An exposed tyrosine stands out among the charged side chains on a helical face of the Spo0E like sporulation regulatory protein from Acidithrix, our target. The binder is an antibody Fv directed at this face. All structures and outcomes here are computed, not measured, with each binding change reflecting how a structure predictor rates that mutant's interface.

Target sequence, possibly one domain of the protein: MISREDVNGLQSRVERLIEEVEELGYARLIGVDPKFTSEALAIERILSKVLRALKKAQGDLTLLEPHIKEDE

Starting Fv: VH: QVQLVQSGAEVKKPGASVKVSCKASGYTLTFSDMHWVRQAPGQGLEWIGKIDLEEGTTHFNQKFEDRATLTVDRSTSTVYMELSSLRSEDTAVYYCAKEYLFLLLYWGQGTTVTVSS VL: DIQMTQSPSSLSASVGDRVTITCRTSGNIFNSLAWYQQKPGKAPKLLIYNTKKLADAVPSRFSGSGSGTDYTLTISSLQPEDFATYYCQHNYHDTGTFGGGTKVEIK

Modelled complex:
């Protein structure tokens, strides 16, 4: 049994993780100026893989919508 | 600063092939994807495809899958896009663009390919 | 594949005008939308990512909004350097399709 609250909670957590990974990649760790080392480029690659997985999970969570039990 | 320098303009006849190069300077061309985008005169941007610079795997817009080939030469930090069976509607400026966190942040200067009889 | 429909295809405006450009998608892209500016003879330049976040050195007169399948780019007070063509692009999933573009011309 899956409630609306359960799905909303998962969606919110995934959305927050996406935002935090984007913030880390752009604002806090690696700027748009590519003067950082090969280590910085490797970190960007890893963060890109994480973002891809999170965005996929975000889309897959919408597949729960037809299965939500709406109590009256 | 990452700079992408593309090969010069090409004039081709219908049915020929063209191979455009995109050379990275200032940094090692590794990690993350390189994309190719074209723009016909007076038209919008059209995504052709991308190549994973680490693994060499490719993905294409279905429209180009039969005719486009992407390769990378790591020793020269150069990516190549080849388009075969050219037609007049392939006349366009072809851009390479390097991905950073799914965004196309660094673009080459563009390569004009003209296909005419 | 997710299709992008951008409108209008062109518009004429004067310096100081407020300009709004829309981008509609065929499926939910979860705010994974970028806006690019292109001037004649130049490669496109990133303006906005993740719907509303400004890229570095982009003036604050540019803003983005939207969710789901409907997104907008707004220029609050058009400047002479803003006459260009603007493209939306989704970066949801592995593909990166572009909208058809909006040419902003001087009236």
């Amino acid at each position: 049994m899956i409630s609306r609250e359960d799905v909303n909670g998962l969606q919110s957590r995934v959305e927050r993780l996406i935002e935090e990974v984007e913030e880390l990649g752009y604002a806090r760790l690696i700027g748009v100026d590519p003067k950082f080392t090969s280590e910085a480029l490797a970190i960007e690659r890893i963060l890109s893989k994480v973002l891809r997985a999170l965005k996929k999970a975000q889309g897959d969570l919408t597949l729960l919508e037809p299965h939500i039990k709406e109590d009256e | 600063q990452v700079q992408l320098v593309q090969s010069g303009a090409e004039v081709k006849k219908p049915g020929a092939s063209v191979k455009v190069s995109c050379k990275a300077s200032g940094y090692t061309l590794t990690f993350s994807d390189m994309h190719w985008v074209r723009q016909a005169p007076g038209q919008g941007l059209e995504w052709i495809g991308k190549i994973d610079l680490e693994e060499g795997t490719t993905h294409f817009n279905q429209k180009f899958e039969d005719r486009a080939t992407l390769t990378v030469d790591r020793s020269t930090s150069t990516v190549y896009m080849e388009l075969s069976s050219l037609r007049s509607e392939d006349t366009a400026v072809y851009y390479c663009a390097k991905e950073y966190l799914f965004l196309l942040l660094y673009w080459g200067q563009g390569t004009t390919v003209t296909v005419s009889s | 594949d997710i299709q992008m429909t951008q409108s209008p295809s062109s518009l004429s405006a004067s310096v100081g005008d407020r300009v709004t450009i829309t981008c509609r998608t065929s499926g939910n892209i979860f705010n994974s939308l970028a806006w690019y500016q292109q001037k004649p003879g130049k490669a496109p330049k990133l303006l906005i990512y993740n719907t509303k976040k400004l890229a570095d050195a982009v003036p604050s007169r540019f803003s983005g909004s939207g969710s789901g399948t409907d997104y907008t780019l707004t220029i609050s007070s058009l400047q002479p350097e803003d006459f260009a063509t603007y493209y939306c692009q989704h970066n949801y999933h592995d593909t990166g399709t572009f909208g058809g573009g909006t040419k902003v011309e001087i009236k």

Binder residues carry H: for the heavy chain or L: for the light chain, and unprefixed residues belong to the target. Numbering is sequential along each chain and follows no antibody scheme.

At the start, CDR-H3 lies across G25, Y26, L47 and L51, acidic CDR-H2 residues pair with R45, and the light chain reaches E22, R52 and K55. Each mutant is compared with the parent sequence, meaning the best design up to that point.

## Mutant 1: CDR-L2 and CDR-L3

The pair L:A55->M and L:H93->D seems to help predicted binding. L:H93 has no stable contact, whereas L:D93 makes a backbone hydrogen bond with R52, whose positive charge may also suit an aspartate. Neither L:A55 nor L:M55 engages the target. Elsewhere, H:E55 gains a salt bridge with R45. The swaps are not tested separately, and both enter the parent sequence.

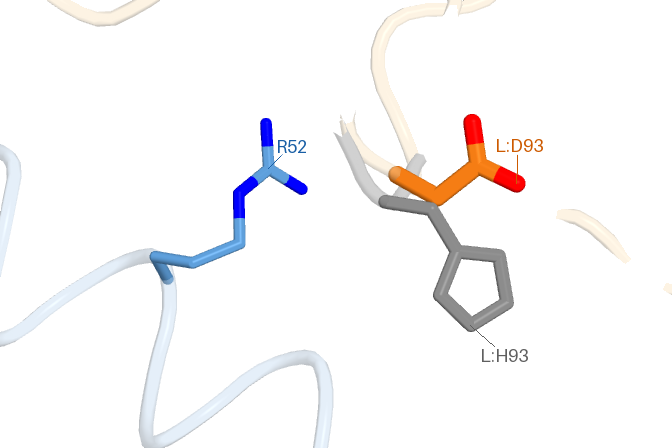
L:H93->D beside R52, with the old side chain in gray, the new one in orange and the target in blue. These views use one predicted model apiece and draw its polar contacts as dashes; a bond that most other predictions lack is treated as absent in the text.

## Mutant 2: CDR-L3

At a glance, L:N91->W with L:D94->A looks binding-neutral in the model. The asparagine only grazes R52 and K55, while the tryptophan rests against L51 and K55 and makes a backbone hydrogen bond with R52. The alanine gives up the salt bridge to R52, so gain and loss may cancel. Neither swap is kept.

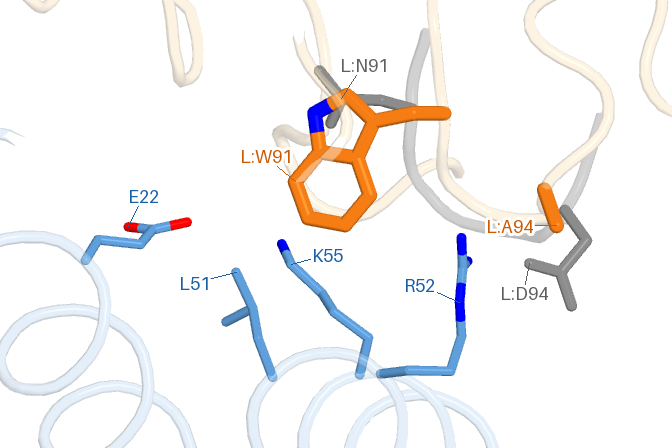
L:N91->W and L:D94->A with E22, L51, R52 and K55.

## Mutant 3: an aspartate and two tyrosines

If H:D52->S, L:Y49->L and L:Y92->L are introduced, binding is expected to weaken. L:Y92 lies against K55 and hydrogen-bonds to the backbone of K55 and G59, but leucine, with no ring or hydroxyl, only brushes K55 and Q58. H:S52 loses the salt bridge to R45, while framework residue L:L49 still meets Y26. The lost tyrosine bonds are a plausible cause, though they are not isolated. The parent sequence stands.

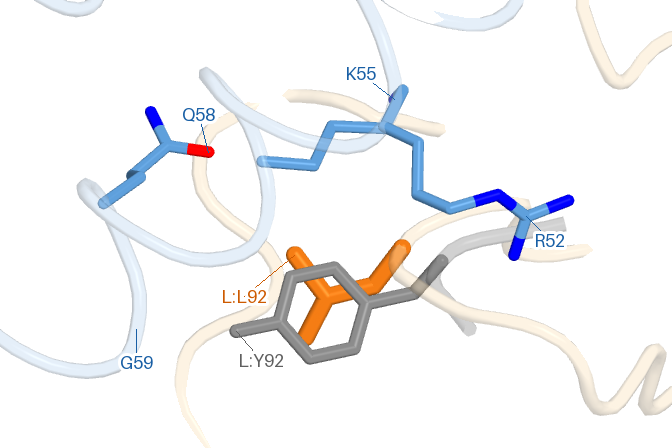
L:Y92->L with R52, K55, Q58 and G59.

## Mutant 4: three polar side chains

Between the parent sequence and the mutant with H:S32->V, H:Y100->F and L:N50->A, neither is the better predicted binder. The swaps remove hydrogen bonds to E44, the G25 backbone and E22, respectively. The phenylalanine ring still covers Y26, L29 and E44 and also reaches I30, while H:K98 gains a salt bridge with E44. These gains may offset the missing bonds. The swaps are dropped.

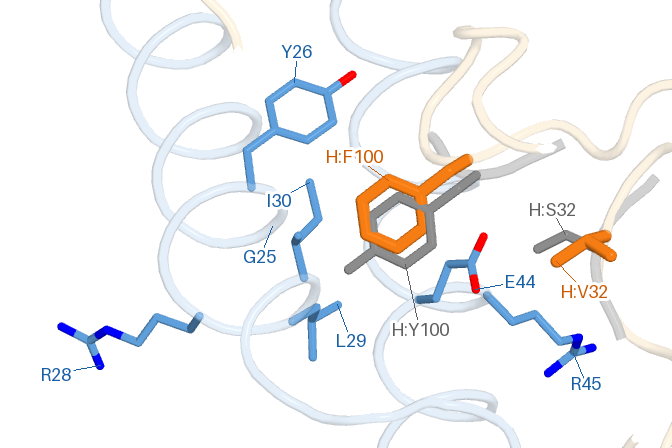
H:Y100->F and H:S32->V with G25, Y26, L29, I30 and E44.

## Mutant 5: CDR-H3 and CDR-L2

The combination of H:Y106->L and L:N50->Y seems not to matter for predicted binding. The leucine loses the tyrosine's contact with F36, in a target loop. L:Y50 trades a hydrogen bond to E22 for packing along I18, E19 and E22, so this helix appears to have room for a ring. Nothing carries forward.

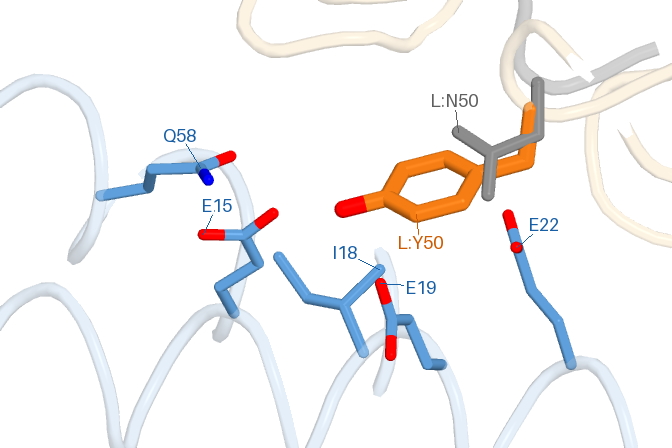
L:N50->Y with I18, E19 and E22.

## Mutant 6: CDR-H1 and CDR-L3

In brief, H:T30->F with L:D94->W seems to hurt modelled binding. H:T30 skims L41 and L:D94 pairs with R52, but neither aromatic replacement finds a lasting contact. The Fv shifts, and H:D52 and H:E55 lose their salt bridges to R45. Since mutant 2 tolerates alanine in place of L:D94, added bulk may matter more than lost charge. Both swaps are discarded.

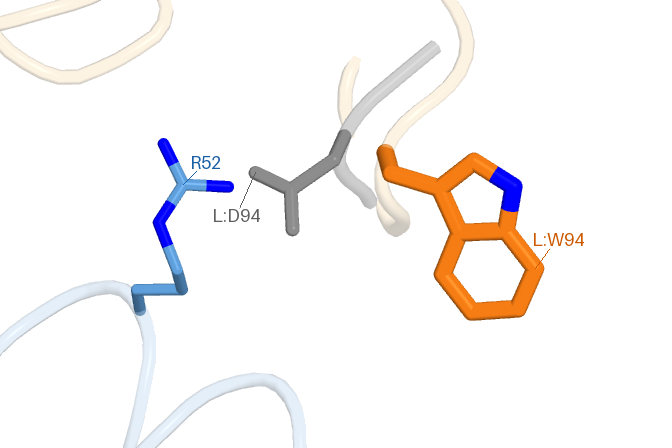
L:D94->W beside R52.

## Mutant 7: CDR-H3 and CDR-L3

If the binder takes on H:Y100->D and L:D94->E, binding is predicted to weaken. The model cannot place this mutant reliably, so its contacts are unknown. In the parent sequence, H:Y100 sits against Y26, L29 and E44, and L:D94 pairs with R52. Glutamate preserves the latter's charge, whereas H:D100 removes a ring and would put an acid near E44, making it the likelier cause. Neither is kept.

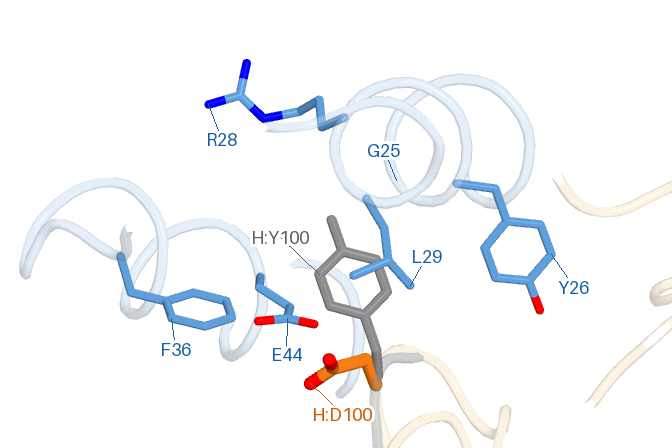
H:Y100->D with G25, Y26, L29 and E44.

## Mutant 8: both third loops

Of the parent sequence and the mutant with H:F102->L, H:L104->I and L:T95->S, the better predicted binder is the mutant. H:L102 touches S48, L51, R52 and K55, just as the phenylalanine does. The other swapped positions have no persistent contact before or after. Elsewhere, H:Y100 gains a backbone hydrogen bond with Y26, L:M55 settles against Y26, and L:N50 packs against E22. The loop may seat better, but no single swap can be credited. All three join the parent sequence.

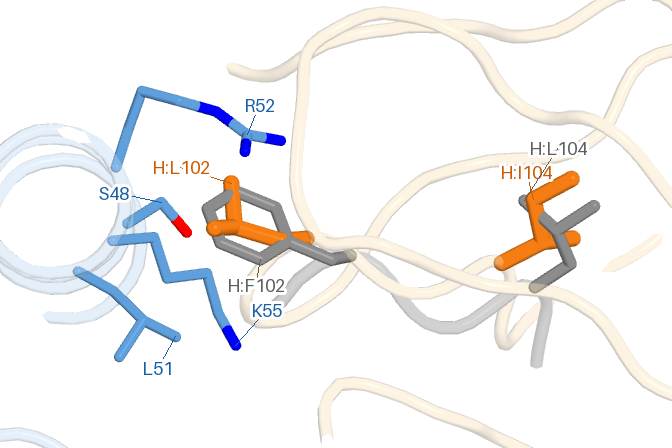
H:F102->L and H:L104->I with S48, L51, R52 and K55.

## Mutant 9: CDR-H1, CDR-H3 and CDR-L3

Together, H:L29->I, H:L103->Y and L:D93->K appear to make no difference to computed binding. H:I29 stays off the target, and H:Y103, like the leucine before it, makes only glancing contact around Y26. L:K93 loses the backbone hydrogen bond with R52, as do L:N91 and L:Y92. R52 gains salt bridges with H:D33 and H:E99, which may compensate. The parent sequence is unchanged.

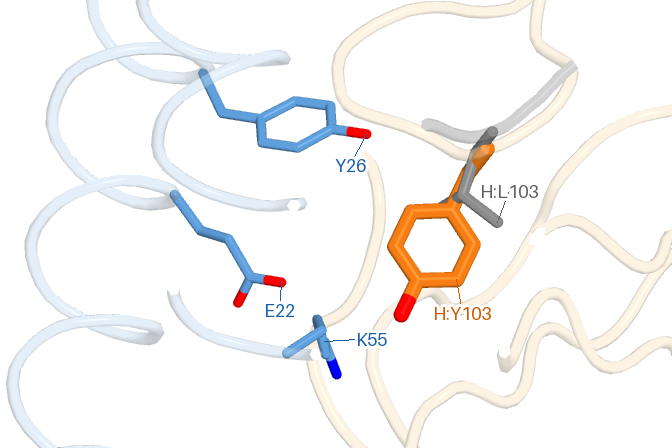
H:L103->Y with E22, Y26 and K55.

## Mutant 10: CDR-H3 and CDR-L1

The short reading of H:L101->W, H:Y106->L and L:S32->P is that they hurt predicted binding severely. No reliable complex emerges, so only the old contacts offer clues. H:L101 nestles among G25, Y26, E44 and L47, where tryptophan may be too large. Proline cannot reproduce the hydrogen bond from L:S32 to K55 and may distort its loop. H:Y106 only grazes I30, and the same swap is tolerated in mutant 5. None carries forward.

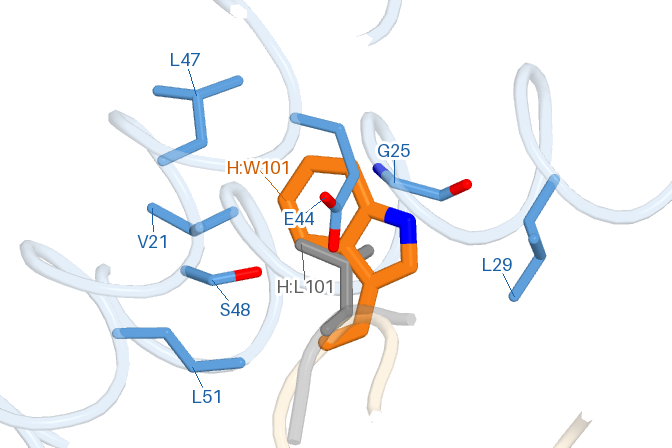
H:L101->W with G25, E44, L47, S48 and L51.

## Mutant 11: within CDR-H3

If H:E99->D and H:L103->T are introduced, binding is expected to improve. The contacts do not explain why. H:E99 hardly reaches E44, and H:D99 sits close to that like charge, which is normally unfavorable. Threonine, like leucine, only brushes Y26. Both swaps become part of the parent sequence.

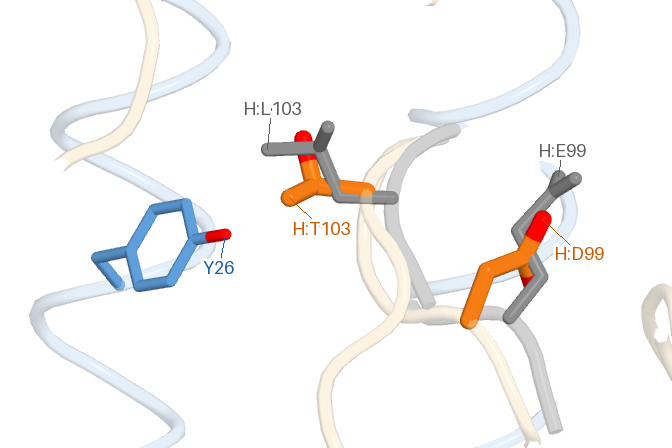
H:E99->D and H:L103->T with Y26.

## Mutant 12: CDR-H1, CDR-L2 and CDR-L3

Given the parent sequence and the mutant with H:S32->G, L:T51->A and L:D94->E, the model favors neither. L:E94 keeps the salt bridge with R52, suggesting that either acid can reach it. The glycine loses faint contact with E44 and R45, and neither L:T51 nor L:A51 engages the target. H:D52 releases R45, while H:D33 pairs with R52. The swaps are not retained.

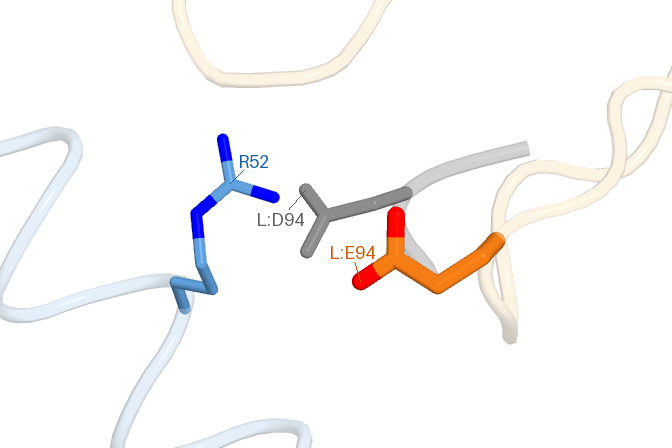
L:D94->E beside R52.

## Mutant 13: CDR-H2 and CDR-H3

The pair H:E54->N and H:L102->F seems to hurt predicted binding. H:E54 lies along R45 and forms a salt bridge with it, but the neutral asparagine scarcely touches it. H:D52 and H:E55 lose their bridges to R45 too. The restored phenylalanine keeps S48, L51 and R52 but loses K55. Either swap could be responsible, and both are dropped.

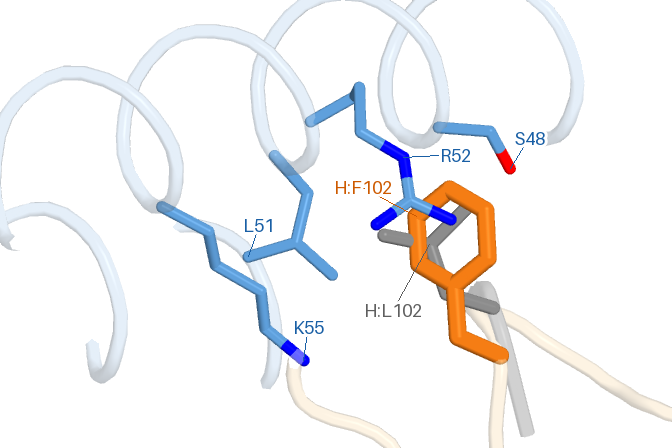
H:L102->F with S48, L51, R52 and K55.

## Mutant 14: a tyrosine and an aspartate

On a quick pass, H:Y100->F with L:D93->P looks neutral for modelled binding. Phenylalanine again loses the hydrogen bond to the G25 backbone, keeps the ring's packing and adds I30, which suggests the hydroxyl is dispensable. With L:P93, the backbone hydrogen bond moves from R52 to K55. The parent sequence stays.

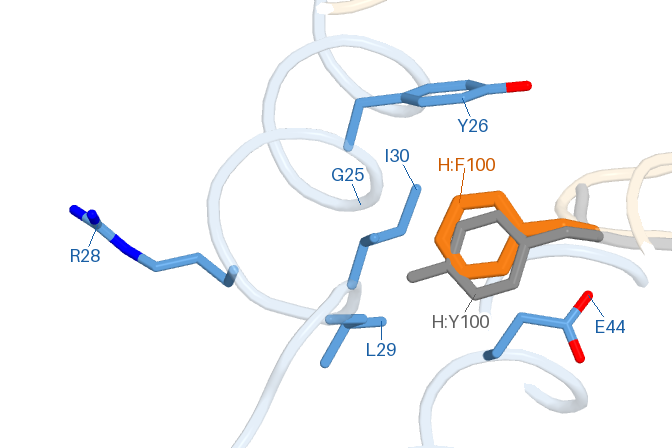
H:Y100->F with G25, Y26, L29, I30 and E44.

## Mutant 15: CDR-H1 and CDR-H2

If H:S32->G and H:E55->D go in, binding is predicted to stay about the same. Glycine gives up light contact with E44 and R45. The shorter H:D55 loses the salt bridges to R45 and K49, and H:D52 also releases R45. H:E54 remains, and H:D99 no longer sits close to E44, which may soften these losses. Neither swap is kept.

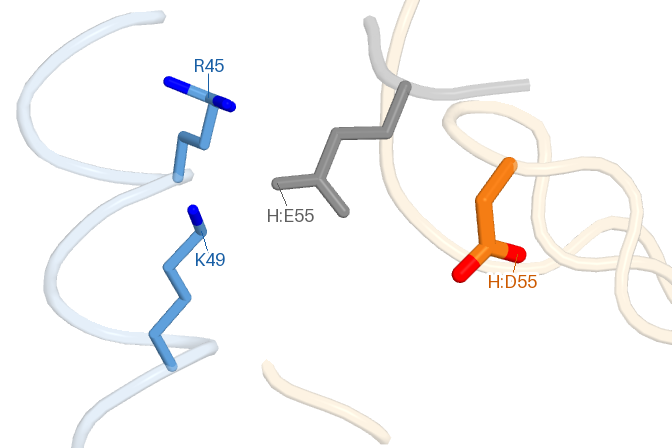
H:E55->D with R45 and K49.

## What the target wants

The best design overall is mutant 11, which combines L:A55->M, L:H93->D, L:T95->S, H:E99->D, H:F102->L, H:L103->T and H:L104->I. It is predicted to bind far better than the start, with moderate confidence in the modelled interface.

Final Fv: VH: QVQLVQSGAEVKKPGASVKVSCKASGYTLTFSDMHWVRQAPGQGLEWIGKIDLEEGTTHFNQKFEDRATLTVDRSTSTVYMELSSLRSEDTAVYYCAKDYLLTILYWGQGTTVTVSS VL: DIQMTQSPSSLSASVGDRVTITCRTSGNIFNSLAWYQQKPGKAPKLLIYNTKKLMDAVPSRFSGSGSGTDYTLTISSLQPEDFATYYCQHNYDDSGTFGGGTKVEIK

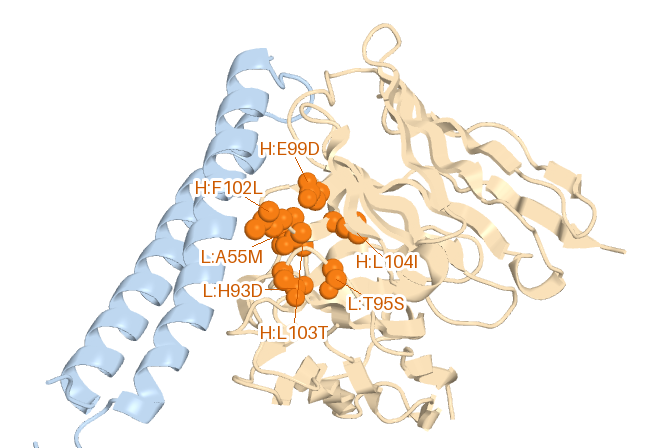
The final complex, with the target in pale blue, the binder in pale orange and side chains that differ from the start as orange spheres.

The predictions favor a hydrophobic CDR-H3 tip across G25, Y26, L29, L47 and L51. That means an aromatic ring at H:100, either tyrosine or phenylalanine, followed by leucines at H:101 and H:102. Aspartate at H:99 and threonine at H:103 are favored as a pair, for reasons the contacts leave open.

Around this core, the predictions favor acids facing the basic helix: H:D52, H:E54 and H:E55 toward R45, and aspartate or glutamate at L:94 toward R52, although some of these salt bridges can go without apparent cost. L:Y92 supplies a ring against K55 and hydrogen bonds to the target backbone, while the small, polar L:S32 also bonds to K55. L:50, opposite E22, seems permissive.

The swaps to avoid, each seen only in combination, are an acid at H:100, tryptophan at H:101 or L:94, proline at L:32, leucine at L:92, and neutral replacements for H:D52 or H:E54.